Engineer: A tryptophan on a target helix sits in the middle of this binding site. The target is a bacterial PIN domain-containing protein, and the binder is a 63-residue helical minibinder.

Target sequence: MKFLLDTHAFIWLNSSPEKLSARVRGHCEQGTDRFYLSLVSPWEMQIKRQLGKLSYDPINDQLVRANLDRNNINLLPISLVHVEQLAQLPMHHRDPFDRMLVAQAQIEGMTLITADTALAPYDVAILW

Starting binder: QKKTIEQVIAETKDEEERDYFAYFYREMTKVSEEEQAAMLALVRGFGTPEAQEAADALEEVLQ

Predicted structure:
């Protein structure tokens, strides 16, 4: 299966794996699934760091790349088709970074890994 | 008459939205056209009237 990590899930995978659900950890341990991190997540982290609003340990670009390699996580760029899909999403909640992740997961046929119940109204497969 | 991005930022009451609009204004001219399109889509994605005004004003900056 193909999984798209939200920002918190990526952070926890690298620093606090006990905060992941047992189901998520089970898929990580199987080694048969493909995991993705959207470029929107490092971008969100960068913005929050510059605004002084980051609620977890800072991760710079070099640490992001090292963590991607260590965990065999694929980087998912943002394409125009993702931007177009975002524009068509219903406005169920107001976090644009999460809404971009939903749009990307829909286009790429990925299951979104997130603990955020605010995403439940979207037409997207969720694992937690 | 369209508002400038500075006017939209000054009039936006929500601190988080205001901070993101200011960040995107500062960064918009430093990134690729593909990144600019993503930034505009993210701004519109806040889904408020202020966010629509901010996205419109930022588009004018890119012209």
């Amino acid at each position: 299966m193909k999984f798209l990590l939200d920002t918190h899930a990526f952070i926890w995978l690298n620093s606090s794996p006990e905060k992941l659900s047992a189901r998520v950890r089970g898929h990580c341990e199987q080694g048969t699934d493909r995991f993705y991190l959207s470029l929107v997540s490092p971008w969100e982290m960068q913005i929050k760091r510059q605004l002084g609003k980051l609620s977890y340990d800072p991760i710079n670009d070099q640490l992001v790349r090292a963590n991607l390699d260590r965990n065999n996580i694929n980087l998912l760029p943002i394409s125009l088709v993702h931007v177009e899909q975002l524009a068509q999403l219903p406005m169920h909640h107001r976090d644009p970074f999460d809404r971009m992740l939903v749009a990307q997961a829909q286009i790429e046929g990925m299951t979104l890994i997130t603990a955020d119940t605010a995403l439940a109204p979207y037409d997207v497969a969720i694992l937690w | 008459q369209k508002k400038t991005i500075e006017q939209v930022i000054a009039e936006t009451k929500d601190e988080e939205e205001r901070d993101y609009f200011a960040y995107f204004y500062r960064e918009m001219t430093k990134v690729s056209e593909e990144e600019q399109a993503a930034m505009l889509a993210l701004v519109r994605g806040f889904g408020t009237p202020e966010a629509q005004e901010a996205a419109d004003a930022l588009e004018e900056v890119l012209q």

How do they meet?

Analyst: Every structure and binding effect here is computed, not measured. Binder helix 3 lays A38, M39 and L42 against that tryptophan, W43, and also reaches target V83, P96, F97 and M100. Helix 2 covers target I47 and L51 and forms salt bridges with target K53 and R94.

Engineer: Binder F24 rests on target I47, and L42 on target W43, P96, F97 and M100. Should F24Y/L42I be avoided?

Analyst: Not necessarily; predicted binding is about level, and the starting design stays. Y24 moves to target W43, while I42 keeps the leucine's partners except M100. Contacts appear with target L39, Q46 and L80, but the K53 salt bridge goes. Both changes roughly preserve size, which may explain the tolerance.

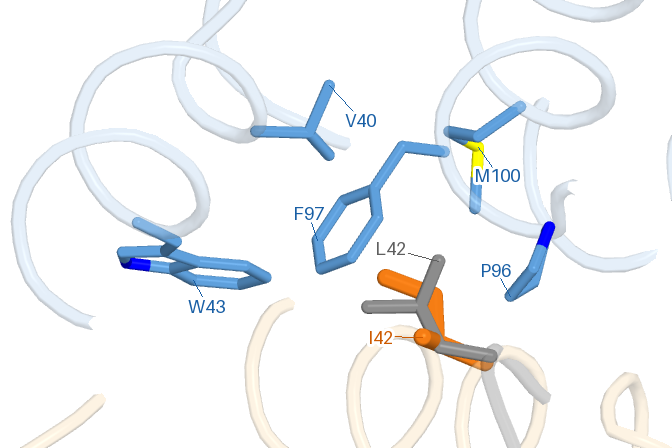
L42I beside target V40, W43, P96, F97 and M100, with the old side chain gray, the new one orange and target residues blue. The close-ups each come from a single predicted structure, whose polar contacts are dashed; the text goes by what most predictions agree on, which may be fewer bonds.

Engineer: Binder E17 makes the salt bridge to target R94. How does E17M change affinity?

Analyst: The predictions raise it, making this the best design so far. M17 has no lasting target contact, but binder Y23, E34 and E35 now meet target Q46, L80 and L39, respectively. Those contacts also appear in the previous design, so they don't fully explain the gain.

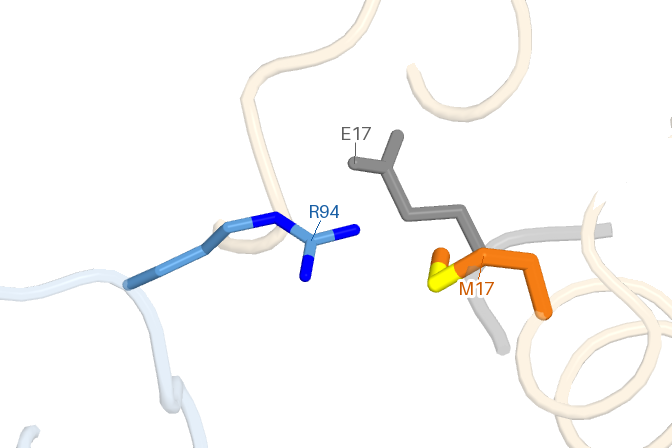
E17M with target R94.

Engineer: With M17 kept, binder E16 grazes target K48 and K53, and G45 grazes target M91, R94, P96 and R99. Does E16D/G45V reduce binding?

Analyst: Yes, predicted binding falls sharply, with no reliable bound arrangement. Valine may crowd a spot where glycine lets the helix approach closely, though the shorter acid at 16 could contribute.

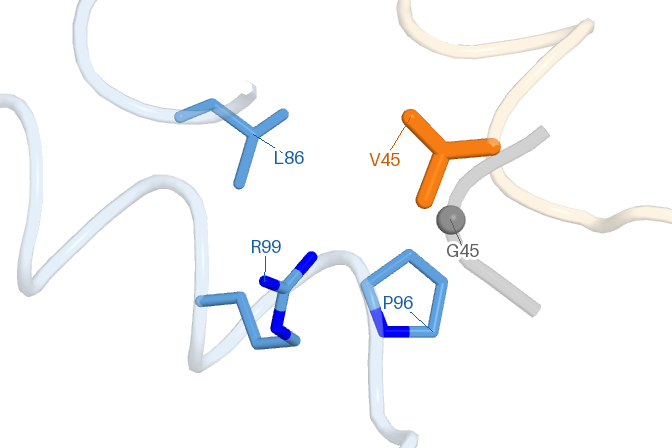
G45V near target L86, P96 and R99.

Engineer: Binder L42 nestles among target W43, P96 and F97. Could L42S boost binding?

Analyst: No, it is expected to reduce binding greatly, and the binder's placement becomes uncertain. Small, polar serine probably leaves this hydrophobic hollow unfilled.

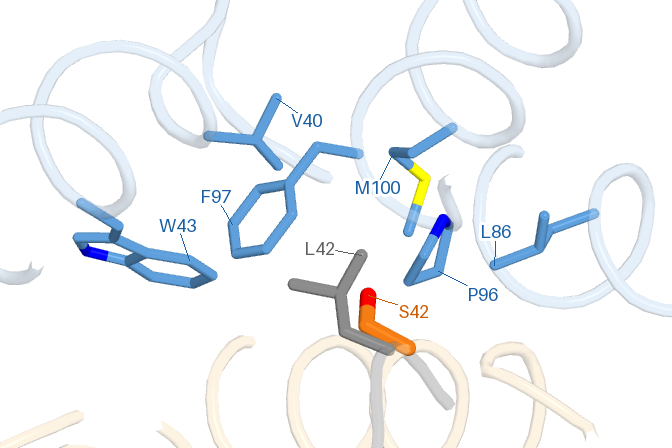
L42S overlaid on the earlier design's pose, with target W43, P96, F97 and M100.

Engineer: Binder L58, in helix 4, makes no consistent target contact. Could L58I give a tighter hold?

Analyst: No, the modelled hold is far looser. I58 also stays off the target. Elsewhere, contacts with target Q46 and L39 give way to others with K53 and L51, which hardly explains so large a loss. Isoleucine branches next to the backbone and may disturb the binder's own packing.

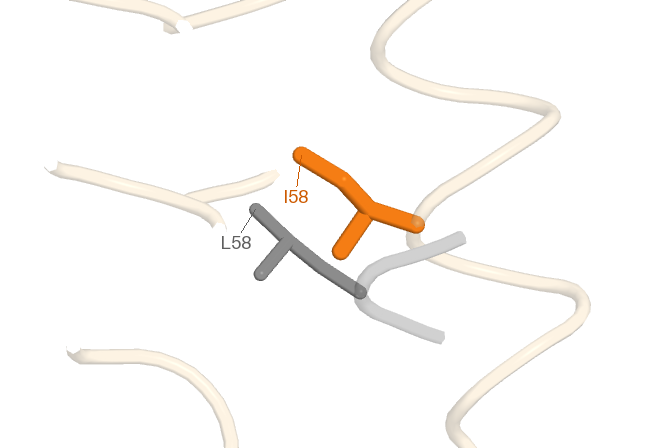
L58I, with no target residue close enough to draw.

Engineer: Binder E16 lies at the edge of target K48 and K53, and D19 leans on target L51. Should E16K/D19E be avoided?

Analyst: Yes, predicted binding drops. K16 finds no steady partner, E19 stays on target L51, and binder F24 picks up target F97. A lysine near the target's lysines may be repelled, but the two changes aren't separated.

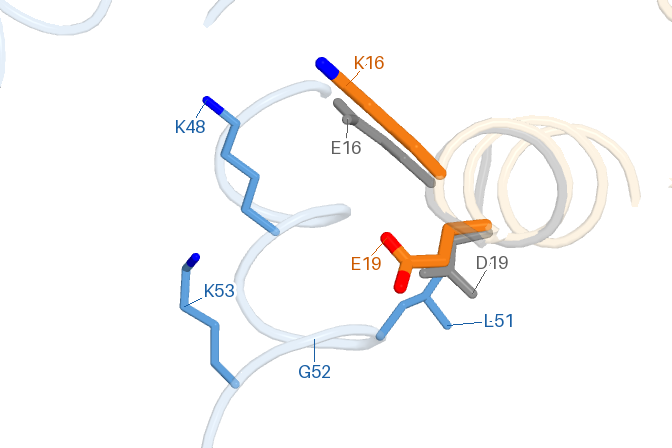
E16K/D19E with target K48, L51, G52 and K53.

Engineer: Binder Y23 covers target Q46 and I47, while F46 covers target P96 and F97. How does Y23S/F46V change affinity?

Analyst: It is predicted to lower it greatly, leaving no dependable complex. Removing both rings probably strips away much of the buried surface, though either could account for most of the loss.

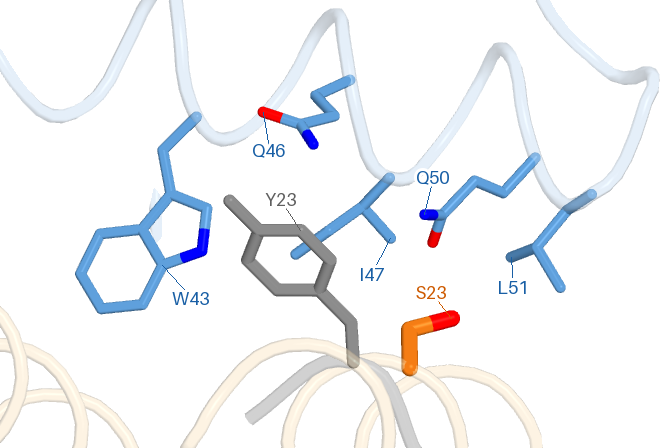
Y23S among target W43, Q46, I47 and Q50.

Engineer: Does E16Y/Y23V reduce binding? It replaces the glutamate near target K48 and K53, and the ring on target Q46 and I47.

Analyst: Yes, computed binding is far weaker, and the binder has no clear position. This design and the previous one both lose Y23, suggesting its broad ring matters, but each carries another change.

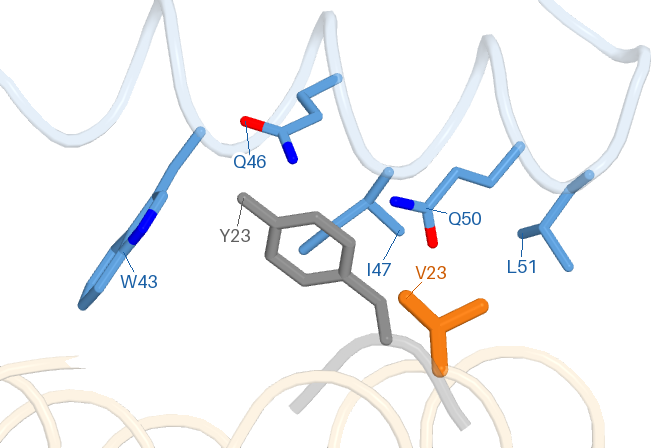
Y23V beside target W43, Q46, I47 and Q50.

Engineer: Binder R26 hydrogen-bonds to target Q50, and F46 sits on target P96 and F97. Could R26Y/F46E strengthen binding?

Analyst: No, the prediction is a steep decline, with no trustworthy pose. Putting a charge against a nonpolar patch is usually costly, and losing the arginine's hydrogen bond may add to that.

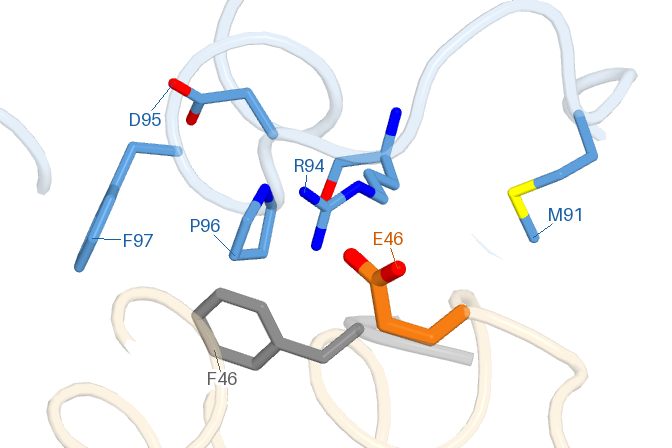
F46E near target R94, D95, P96 and F97.

Engineer: Binder F24 only brushes target W43, I47 and F97, as A41 does target V83 and L86. Could F24W/A41V tighten the hold?

Analyst: No, the expected hold is much looser, and the docking is unresolved. Both side chains grow, so perhaps light contact here doesn't mean spare room.

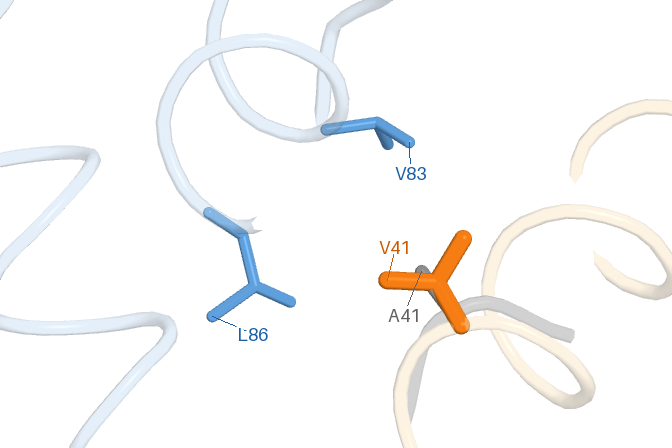
A41V with target V83 and L86.

Engineer: Binder D19 lies against target L51. Should D19F be avoided?

Analyst: No, it boosts predicted binding greatly and joins M17 in the best design so far. F19 spreads across target Q50 and L51. Binder E16 gains a salt bridge to target K48, and F24 settles on target F97. A nonpolar ring probably suits the leucine's surface much better than a carboxylate, which prefers water.

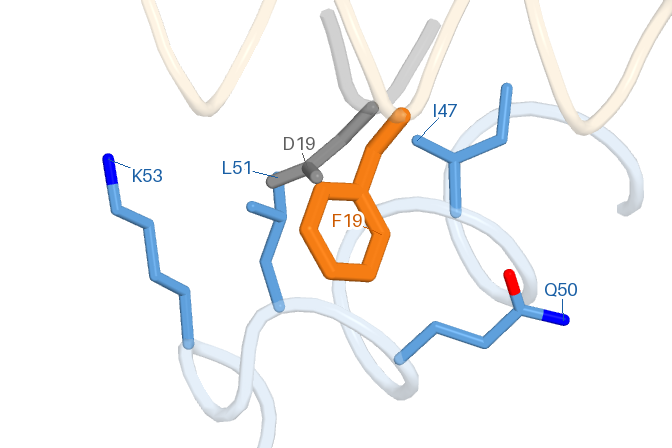
D19F with target I47, Q50, L51 and K53.

Engineer: Binder A41 still just skims target V83 and L86. How does A41V alone change affinity?

Analyst: It lowers modelled affinity, so alanine stays. V41 does press on both target residues, but added contact needn't be favorable. Valine may hold the helix slightly away, and it is a poorer helix former than alanine.

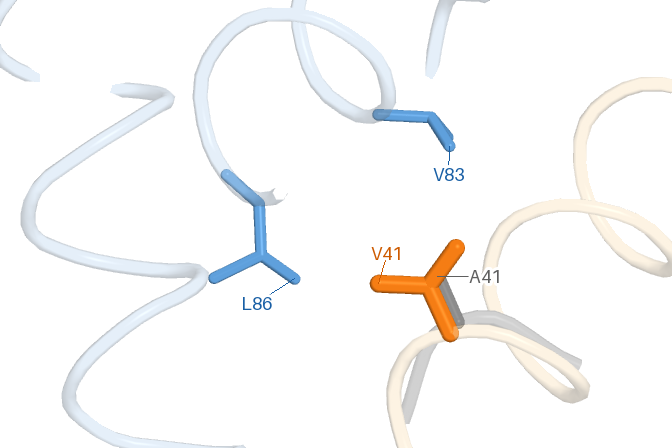
A41V facing target V83 and L86.

Engineer: Binder L42 remains between target W43, P96 and F97. Does L42W reduce binding?

Analyst: Yes, severely in the predictions, which offer no convincing complex. Tryptophan is probably too bulky. Taken with serine and isoleucine, that suggests a hollow suited to a nonpolar side chain of about leucine's size.

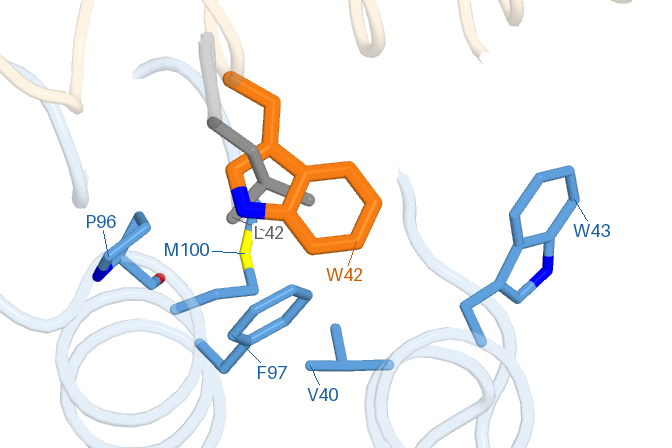
L42W among target W43, P96, F97 and M100.

Engineer: Binder E35 lies along target L39 and W43. Could E35M boost binding?

Analyst: No, computed binding falls a long way. M35 keeps only target W43. Binder Y23 gains a hydrogen bond to that tryptophan, but binder E15 and E16 leave target L51, and the K48 salt bridge breaks. Such distant losses suggest the binder shifts as a whole.

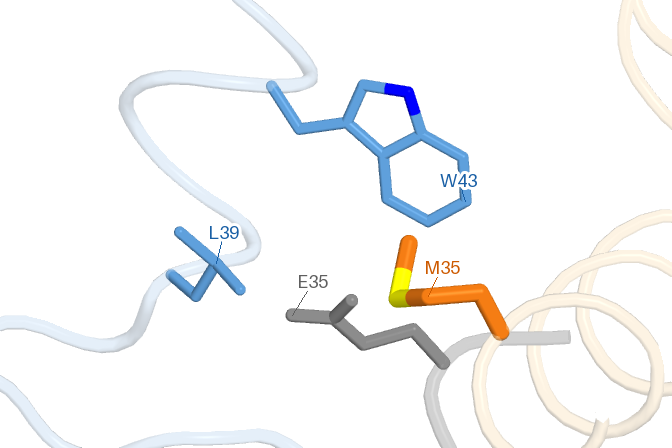
E35M beside target L39 and W43.

Engineer: Binder Y20 touches target I47 and F97, and L42 touches target W43, P96 and F97. Could Y20W/L42F give a tighter hold?

Analyst: No, a far looser one is predicted, without a settled pose. Both larger residues would face target F97, so crowding is plausible. That agrees with L42W, although W20 may share the blame.

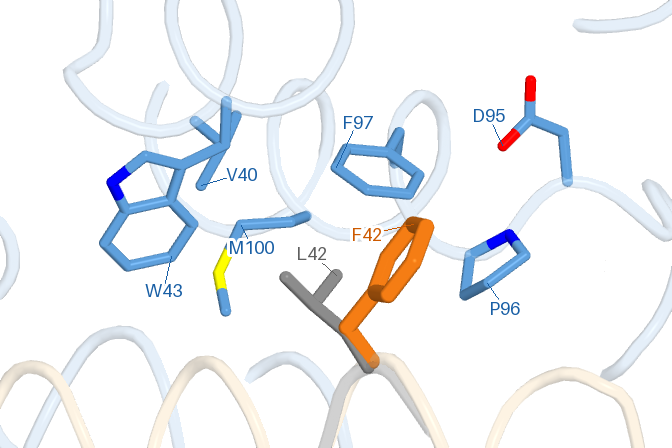
L42F overlaid on the earlier design's pose, with target W43, P96, F97 and M100.

Engineer: Binder E15 contacts target L51, and E35 contacts target L39 and W43. Should E15I/E35I be avoided?

Analyst: Yes, expected binding drops heavily. I15 has no stable target contact, and I35 retains only W43. Binder Y23 hydrogen-bonds to target W43 but leaves Q46, F24 gains target I47, and E16 loses target K48 and L51. The resemblance to E35M suggests that nonpolar replacements at 35 unsettle the interface, though I15 could contribute.

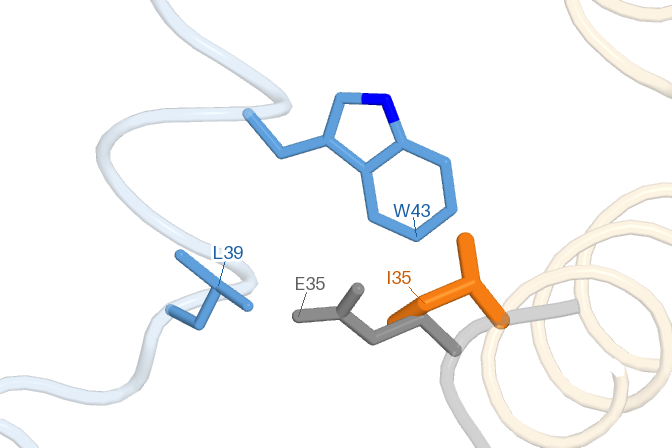
E35I with target L39 and W43.

Engineer: Binder Y20 rests on target I47 and F97, while M28 has no regular target partner. How does Y20T/M28I change affinity?

Analyst: Predicted affinity rises, and both changes enter the best design so far. T20 reaches the same target residues with a much smaller side chain, and I28 stays out of the interface. Threonine may ease crowding, or isoleucine may improve the binder's internal packing; the contacts don't decide between them.

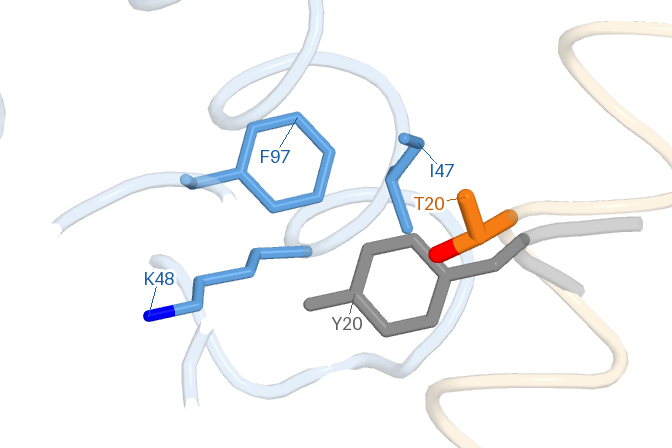
Y20T near target I47, K48 and F97.

Engineer: Binder L42 now meets target M100 as well as W43, P96 and F97. Does L42K reduce binding?

Analyst: Yes, modelled binding is much weaker, and no placement is reliable. Lysine would probably have to bury its charge among nonpolar residues with nothing to balance it.

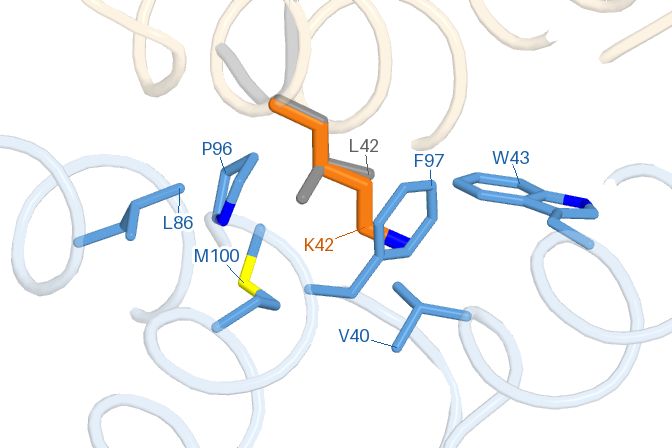
L42K overlaid on the earlier design's pose, with target W43, P96, F97 and M100.

Engineer: Binder F19 spans target Q50 and L51, and F46 touches target P96. Could F19D/F46S improve binding?

Analyst: No, it is predicted to weaken it greatly. D19 keeps only target L51 and S46 loses steady contact, although binder F24 gains target I47. Reversing the favorable D19F probably explains part of this, and uncovering target P96 may cost more.

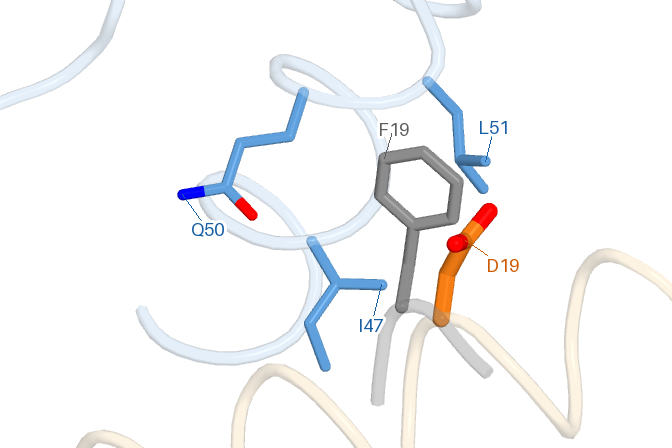
F19D beside target I47, Q50 and L51.

Engineer: Which design comes out best overall?

Analyst: The one carrying E17M/D19F/Y20T/M28I. Its predicted binding is far better than the starting design's, and its interface is modelled with confidence.

Final binder: QKKTIEQVIAETKDEEMRFTFAYFYREITKVSEEEQAAMLALVRGFGTPEAQEAADALEEVLQ

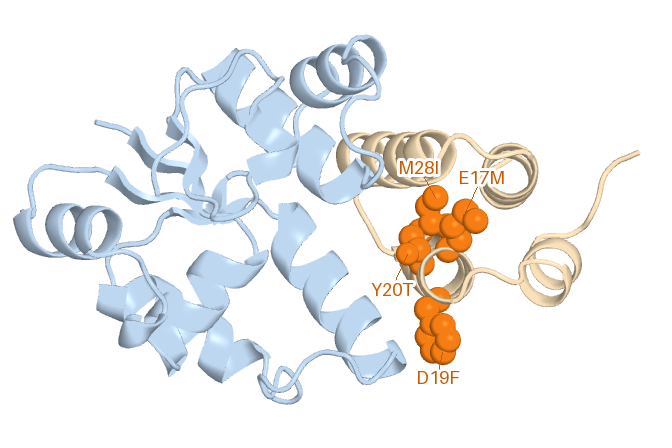
The whole final complex, with the target pale blue, the binder pale orange and side chains that differ from the start as orange spheres.

Engineer: What does this target want from a binder?

Analyst: On binder helix 3, the predictions favor a medium-sized aliphatic residue at 42, with leucine fitting among target W43, P96, F97 and M100. Around it they favor alanine at 41 and glutamate at 35, the latter along target L39 and W43. The best design also keeps A38 and M39 on target W43, F46 on target P96, and G45, with a backbone hydrogen bond to target R99. The support for glycine at 45 and a ring at 46 comes only from paired changes.

On helix 2, the clearest preference is phenylalanine at 19, over target Q50 and L51. Paired changes also point to keeping Y23 against target W43, Q46 and I47. Threonine suffices at 20, at least alongside I28, and methionine is favored over the salt-bridging glutamate at 17.

The predictions argue against small polar, charged or aromatic residues at 42, valine at 41, nonpolar replacements at 35 and an acid at 19. They also favor keeping binder L58, even though it makes no lasting contact with the target.